# Side-chain swaps in a minibinder against a VapD family protein

The target was a VapD family protein from Campylobacter avium.

Target sequence: MVKRKAINFDLSTKELKKYFDNTAQAYNQIKEFMFENSFEYKQYSGYVSKEALNKKQVSKLIEKLKNQLTWLPYCVVHFDITDIAEQYDLTEQIKTPTTNLNEKQKDIRKQKK

Starting binder: NNIPEIDPHVAYLEARNALGEFMSREEAERIARAFARILKGLSKRERYEMYQAYLRLIEELEAQ

A model of the two together, with the target as the first chain:
């Protein structure tokens, strides 16, 4: 089963300074890479894939990352990827006042695509 | 002479990682989130100045 992935990482500031006068440049390069590869930032968590990824797609992404950001292997302290549980967007349901949950569940089914 | 653009998301990640070298992960996270939230409310020039202040803080911590 494939799931959306969350990427989180820690970099060594001392190692980054060997490659960058302004270490923010490193984090900007990671941001550009993630956005180009269909990730989006998630507040306080790093980056999340827009689509579900399988093991082979993850392996290809990691190789692409290492090849594009050649400094990254030498500056990483920690780098992980985590499966994200299924999430439902209930924004429209919450914004619509209702006193009957059964009626709202029916509306969700009717509003799908 | 253009003022560099400071992305609050990038600044959050950088600050969390750098501060984590000097304090608990929980405290570094709390400070980095506050830093990013403040940056979001600032002008481009104010963000640059705040980021420079952050860099001075890191230098002071490194000197200890």
């Amino acid at each position: 089963m494939v799931k959306r992935k969350a990427i989180n990482f820690d970099l060594s500031t001392k190692e980054l300074k060997k490659y960058f006068d302004n270490t923010a440049q490193a984090y900007n390069q990671i941001k550009e890479f993630m956005f180009e590869n269909s990730f989006e930032y998630k507040q306080y968590s790093g980056y999340v894939s827009k689509e579900a990824l399988n093991k082979k797609q993850v392996s290809k992404l990691i190789e692409k990352l290492k090849n594009q950001l050649t400094w990254l292997p030498y500056c990483v302290v920690h780098f992980d990827i985590t499966d994200i549980a299924e999430q439902y967007d209930l924004t429209e349901q919450i914004k619509t006042p209702t006193t009957n949950l059964n009626e709202k569940q029916k509306d969700i089914r009717k509003q799908k695509k | 002479n253009n003022i560099p653009e400071i992305d609050p998301h990038v600044a959050y990640l950088e600050a969390r990682n750098a501060l984590g070298e000097f304090m608990s992960r929980e405290e570094a996270e709390r400070i980095a989130r506050a830093f990013a939230r403040i940056l979001k409310g600032l002008s481009k020039r104010e963000r640059y100045e705040m980021y420079q202040a952050y860099l001075r803080l890191i230098e002071e911590l490194e000197a200890q």

None of these binders was made or assayed, so all structures and outcomes are computed predictions.

## 1. R33N

Binder R33, on helix 2, had no assignable contacts because the starting design lacked a reliable docked position. The R33N variant was predicted to associate about as readily as this initial baseline. Its placement remained uncertain, and the swap was dropped.

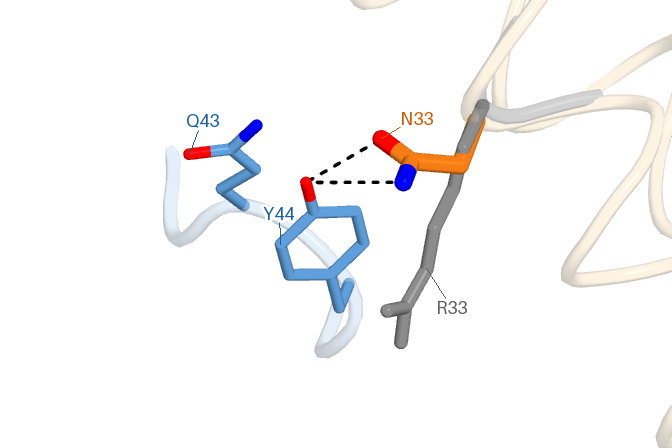
R33N near target Q43 and Y44, with the old side chain gray, the new one orange and target residues blue. In every panel, a dashed line is a polar contact in that particular model; the text counts only contacts that most of the models share.

## 2. R16I

Binder R16, on helix 1, likewise had no known partners. Benchmarked against the baseline, R16I ranked lower for predicted binding and was discarded. It traded a charged side chain for a branched hydrophobic one, but no dependable structure showed why that hurt.

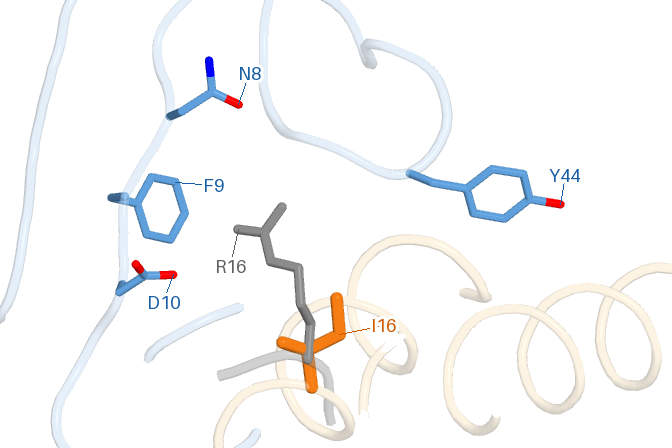
R16I with target N8, F9, D10 and Y44.

## 3. L13W and R16M

Both swaps fell on helix 1 of the still unplaced binder. For L13W with R16M, the model expected binding to fall, and neither was kept. Docking stayed unresolved, and the added bulk could not be separated from the lost charge.

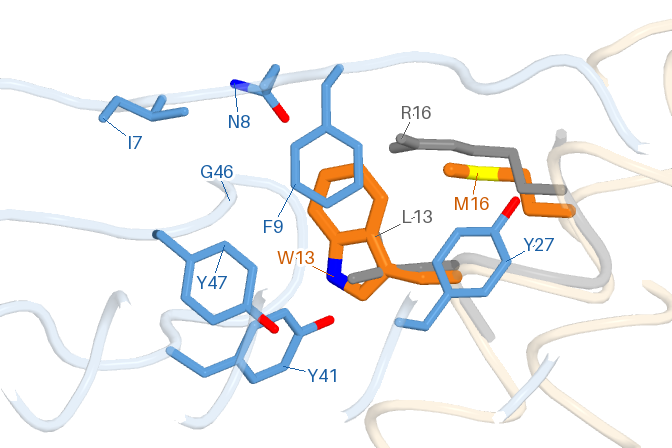
L13W and R16M with target residues including F9, Y27, Y41 and Y47.

## 4. R33K

R33K preserved the positive charge at a binder position whose contacts were still unknown. Predicted affinity came out roughly level. No convincing binding mode emerged, and the starting design remained the baseline.

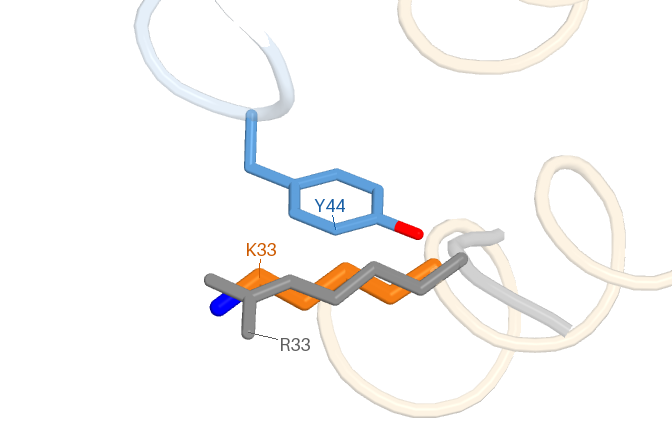
R33K beside target Y44.

## 5. H9N

H9N replaced a histidine with no established partner on binder helix 1. This variant was predicted to associate more readily and became the baseline. The binder now docked credibly, with N9 against target Y41. The smaller amide may have fitted more easily beside that ring.

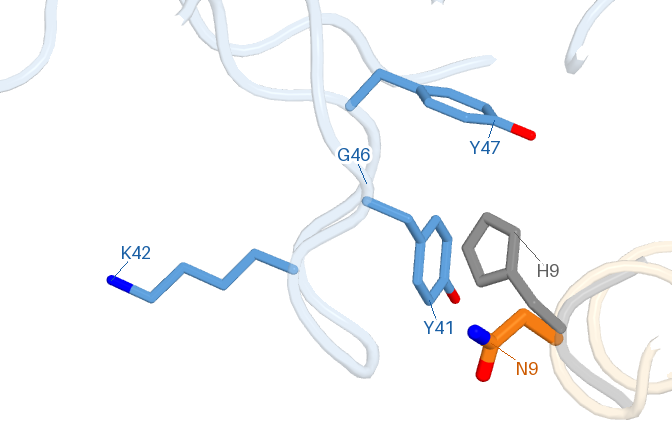
H9N with target Y41, K42, G46 and Y47.

## 6. N17S

N17S shortened a binder helix 1 residue that hydrogen-bonded to target Y27. Against the baseline, it ranked higher for predicted binding and was carried forward.

S17 nestled against target D10 and hydrogen-bonded to both D10 and the L11 backbone, while binder Y51 lost its bond to target N22. A short hydroxyl side chain probably suited the close approach to this target strand.

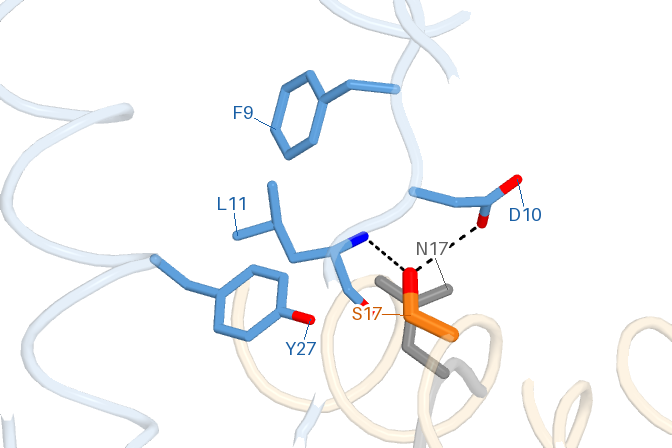
N17S with target F9, D10, L11 and Y27.

## 7. N9D, Y12F and L13R

On binder helix 1, N9 touched target Y41, Y12 touched target Y44, and L13 lay among target Y27, Y41 and Y47. For N9D, Y12F and L13R together, the model expected binding to fall sharply, so the baseline stood.

The variant no longer docked reliably. Pushing a charged arginine into the aromatic patch is a plausible cause, though no swap was isolated.

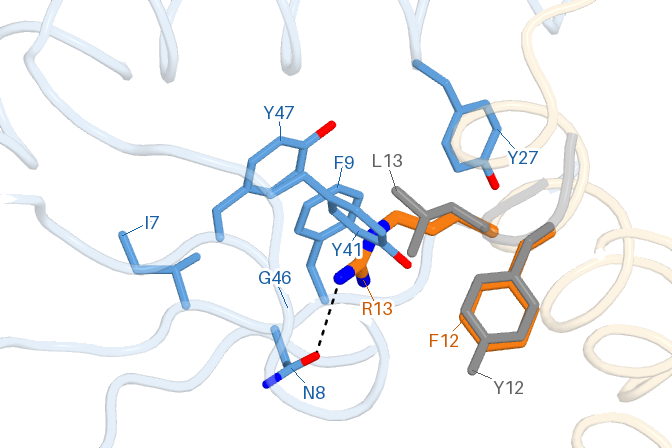
L13R and Y12F with target residues including F9, Y27, Y41 and Y47.

## 8. V10L, L13N and R33W

Binder V10, on helix 1, rested on target Y27 and N28, while binder L13 occupied the tyrosine patch and R33 leaned on target Y44. V10L, L13N and R33W together gave a large predicted affinity loss and were rejected.

L10 additionally reached target K31, and W33 added a hydrogen bond to target Y44. N13 touched target F9 and Y27 but gave up Y41 and Y47, and binder S17 lost its bond to the target L11 backbone. Losing leucine's hydrophobic packing may have outweighed the additions.

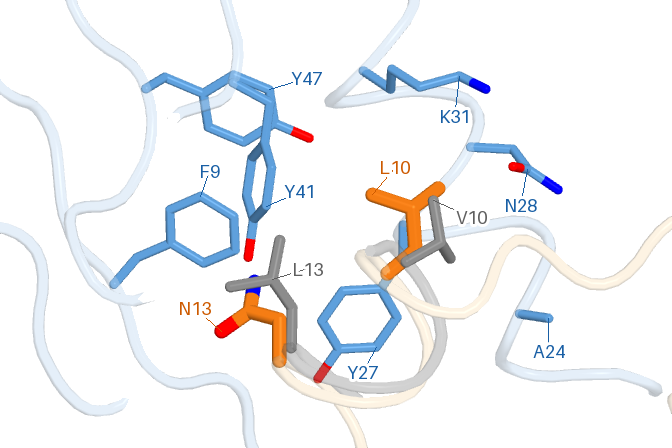
V10L and L13N with target residues including Y27, N28, K31, Y41 and Y47.

## 9. S17V and K40Y

Binder S17 bonded to target D10 and L11, whereas K40, on helix 2, only grazed target Q43. With S17V and K40Y, the binder was predicted to associate far less readily, and both were dropped.

Its placement became uncertain again. Removal of the serine hydroxyl seems the likelier cause, but the new tyrosine cannot be cleared.

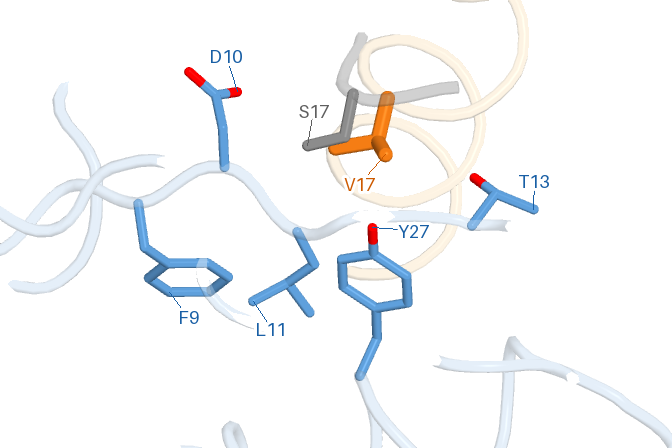
S17V with target F9, D10, L11, T13 and Y27.

## 10. F35Y

F35Y added a hydroxyl to a binder helix 2 residue with no lasting target contact. Benchmarked against the baseline, it ranked higher for predicted binding and was adopted.

Y35 did not engage the target either. Binder Y51 regained its bond to target N22, while binder R16 lost its links to target F9 and D10, and S17 its bond to target L11. These shifts do not clearly explain the gain.

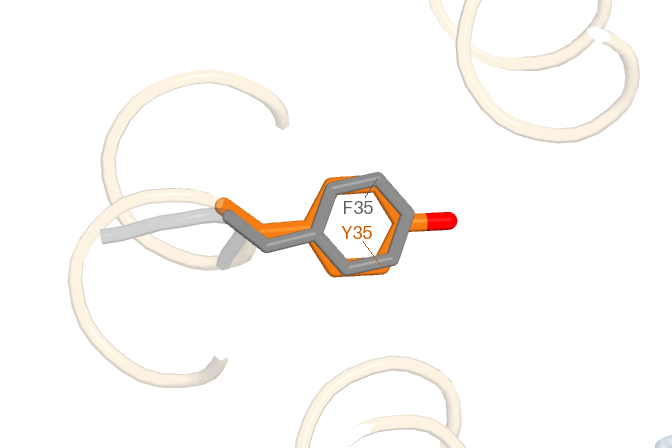
F35Y, with no target residue near enough to draw.

## 11. V10F

Binder V10 now sat against Y27 and K31 on a target helix. For V10F, the model expected binding to fall steeply, so valine stayed.

F10 touched both residues plus target N28. However, binder D7 lost its salt bridge to target K31, and binder L13 and E14 lost their packing against target Y47 and A24, respectively. The ring was probably too bulky to let its neighbors seat properly.

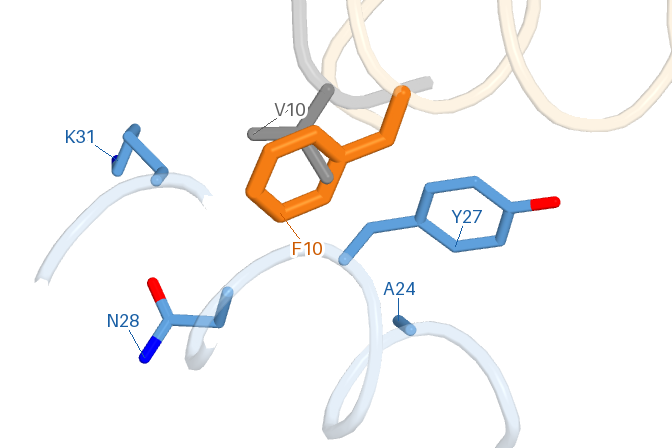
V10F with target A24, Y27, N28 and K31.

## 12. G20S and R33I

Binder G20, on helix 1, made no persistent target contact, and R33 lay against target Y44. G20S with R33I gave a predicted affinity gain and became the baseline.

S20 found no regular partner, and I33 kept the Y44 contact. Binder Y12, E14 and R16 gained hydrogen bonds to the target backbone at Y44, A24 and F9, respectively. Serine may have steadied the helix relative to glycine, or isoleucine may have suited the aromatic ring better.

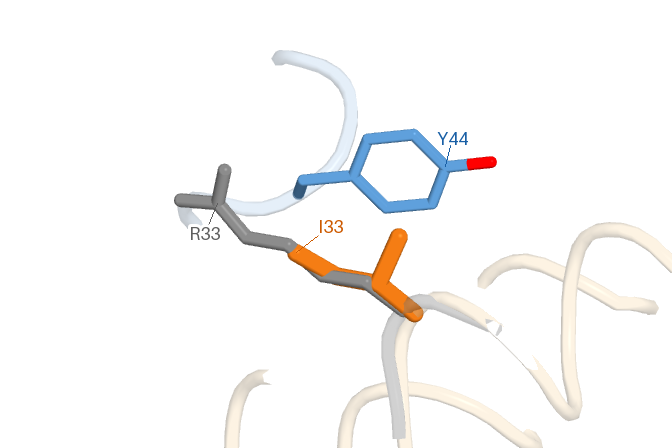
R33I beside target Y44.

## 13. Y12F, I33V and K40Q

Binder Y12 and I33 both contacted target Y44, with Y12 also bonding to its backbone, while binder K40 brushed target Q43 and Y44. The variant carrying Y12F, I33V and K40Q was predicted to associate more readily, and all three were kept.

F12 and V33 still pressed against Y44, and Q40 stayed peripheral. The tyrosine's hydrogen bond disappeared, as did binder R16's links to target F9 and D10. Nonpolar packing apparently sufficed around Y44, but the source of the gain is unclear.

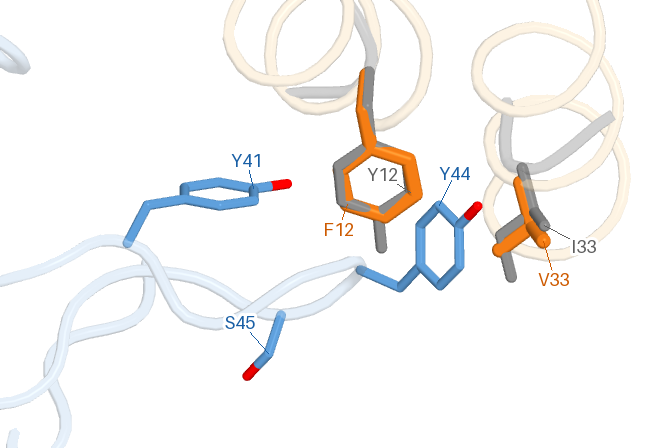
Y12F and I33V with target Y41, Y44 and S45.

## 14. N9H and L13I

Binder N9 and L13 shared target Y41, and L13 also met target Y27 and Y47. Compared with the baseline, N9H with L13I ranked lower for predicted binding and was set aside.

H9 still touched Y41, but I13 exchanged that contact for target F9. Binder S17 switched its hydrogen bond from target D10 to Y27, and E14 lost its bond to target A24. Undoing the earlier helpful H9N could account for the decline, though isoleucine's branching may have contributed.

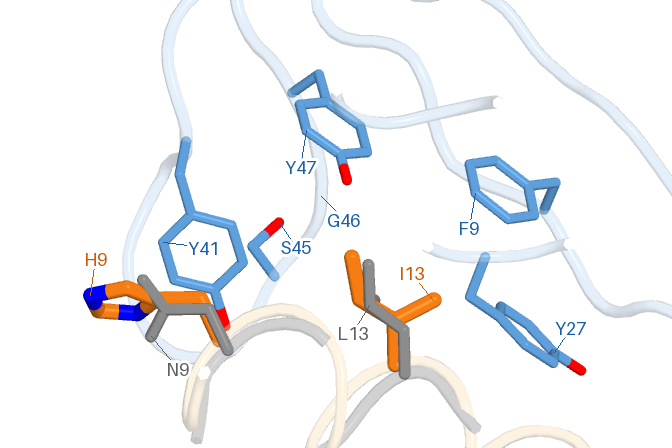
L13I and N9H with target residues including F9, Y27, Y41 and Y47.

## 15. E21T

Binder E21, on helix 1, hydrogen-bonded to the side chain and backbone of target T13. For E21T, the model expected binding to roughly hold, leaving the baseline unchanged.

T21 had no stable target contact, and binder E14 lost its bond to target A24. The T13 bonds probably added little, perhaps because water could replace them.

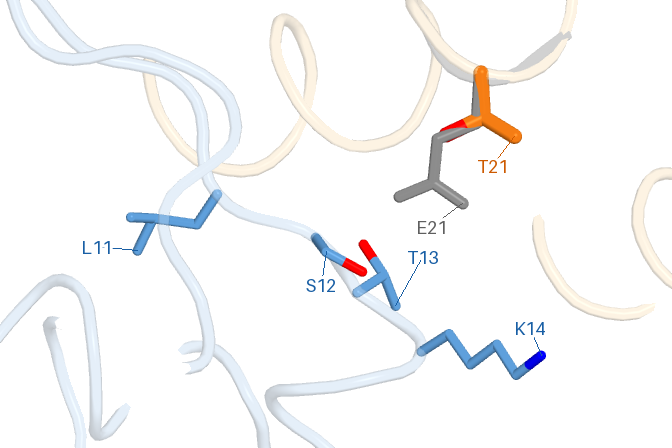
E21T with target L11, S12, T13 and K14.

## 16. R16Y

R16Y replaced a binder arginine that now hydrogen-bonded to the backbone of target S45. The result was a large predicted affinity loss, and arginine stayed.

Y16 only skimmed target D10, and binder S17 stopped packing against that residue. A rigid ring probably could not reproduce arginine's flexible reach and hydrogen bonding, consistent with the earlier R16I result.

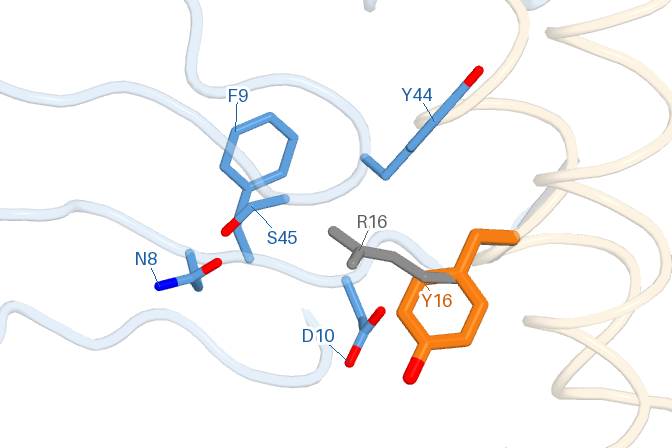
R16Y with target N8, F9, D10, Y44 and S45.

## 17. F12L, L13F and R37F

Binder F12 and the helix 2 residue R37 both lay against target Y44, while binder L13 filled the tyrosine patch. With F12L, L13F and R37F, the binder was predicted to associate far less readily, and none was retained.

F13 spread further, reaching target F9 and G46, but L12 merely grazed target Y41 and F37 had no consistent partner. Lost packing around Y44 is a likely cause, possibly compounded by crowding from F13.

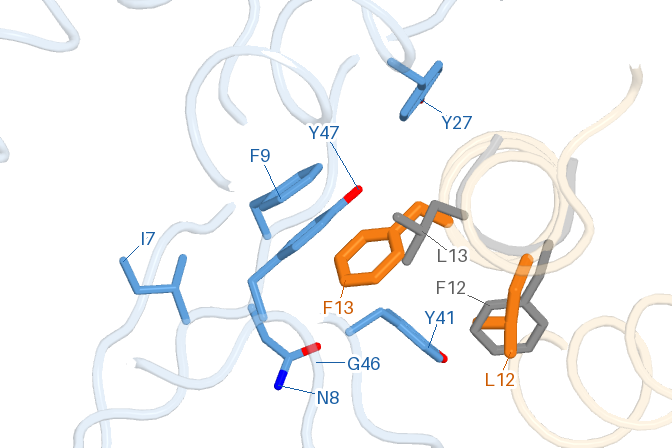
L13F and F12L with target residues including F9, Y27, Y41, G46 and Y47.

## 18. E14R

E14R reversed the charge of a binder helix 1 residue that bonded to target T23 and the A24 backbone and rested against A24 and Y27. Benchmarked against the baseline, it ranked far lower for predicted binding and was rejected.

R14 kept everything except the backbone bond. Elsewhere, binder R16, Y51 and E62 lost their links to target S45, N22 and K17, respectively. Glutamate probably suited the start of this target helix, where free backbone NH groups favor a negative acceptor.

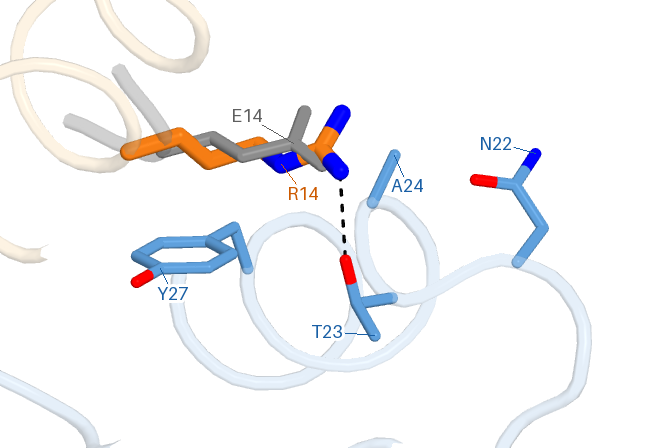
E14R with target N22, T23, A24 and Y27.

## The best design and what the predictions favor

Variant 13 was the best overall, carrying H9N, Y12F, N17S, G20S, R33V, F35Y and K40Q. It ranked far above the start for predicted binding and had a confidently modelled interface.

Final binder: NNIPEIDPNVAFLEARSALSEFMSREEAERIAVAYARILQGLSKRERYEMYQAYLRLIEELEAQ

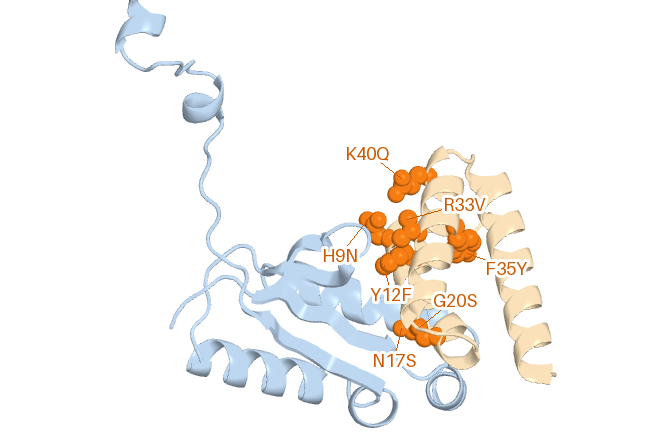
The final complex, with the target pale blue, the binder pale orange and side chains that differ from the start as orange spheres.

The predictions favor an interface carried by binder helix 1. Against the target's Y27, Y41 and Y47 patch, they prefer modest side chains: asparagine at binder position 9, valine at 10 and leucine at 13. Every replacement of L13 fared worse, although always alongside other swaps. Around target Y44, the favored arrangement combines an aromatic ring at binder position 12 with V33 and R37 from helix 2.

For polar contacts, they favor glutamate at 14 by target T23 and A24, arginine at 16 within reach of the target backbone, and a small serine at 17 by target D10 and L11. Binder D7, R25 and E62 add salt bridges to target K31, D10 and K17, but were never varied. The bonds from binder E21 and the salt bridge from R16 to target D10 appear dispensable.

The predictions argue against a bulky ring at 10, positive charge at 14, and hydrophobic or aromatic replacements at 16. Less directly, they also disfavor polar residues at 13, losing the hydroxyl at 17, and stripping the packing from target Y44.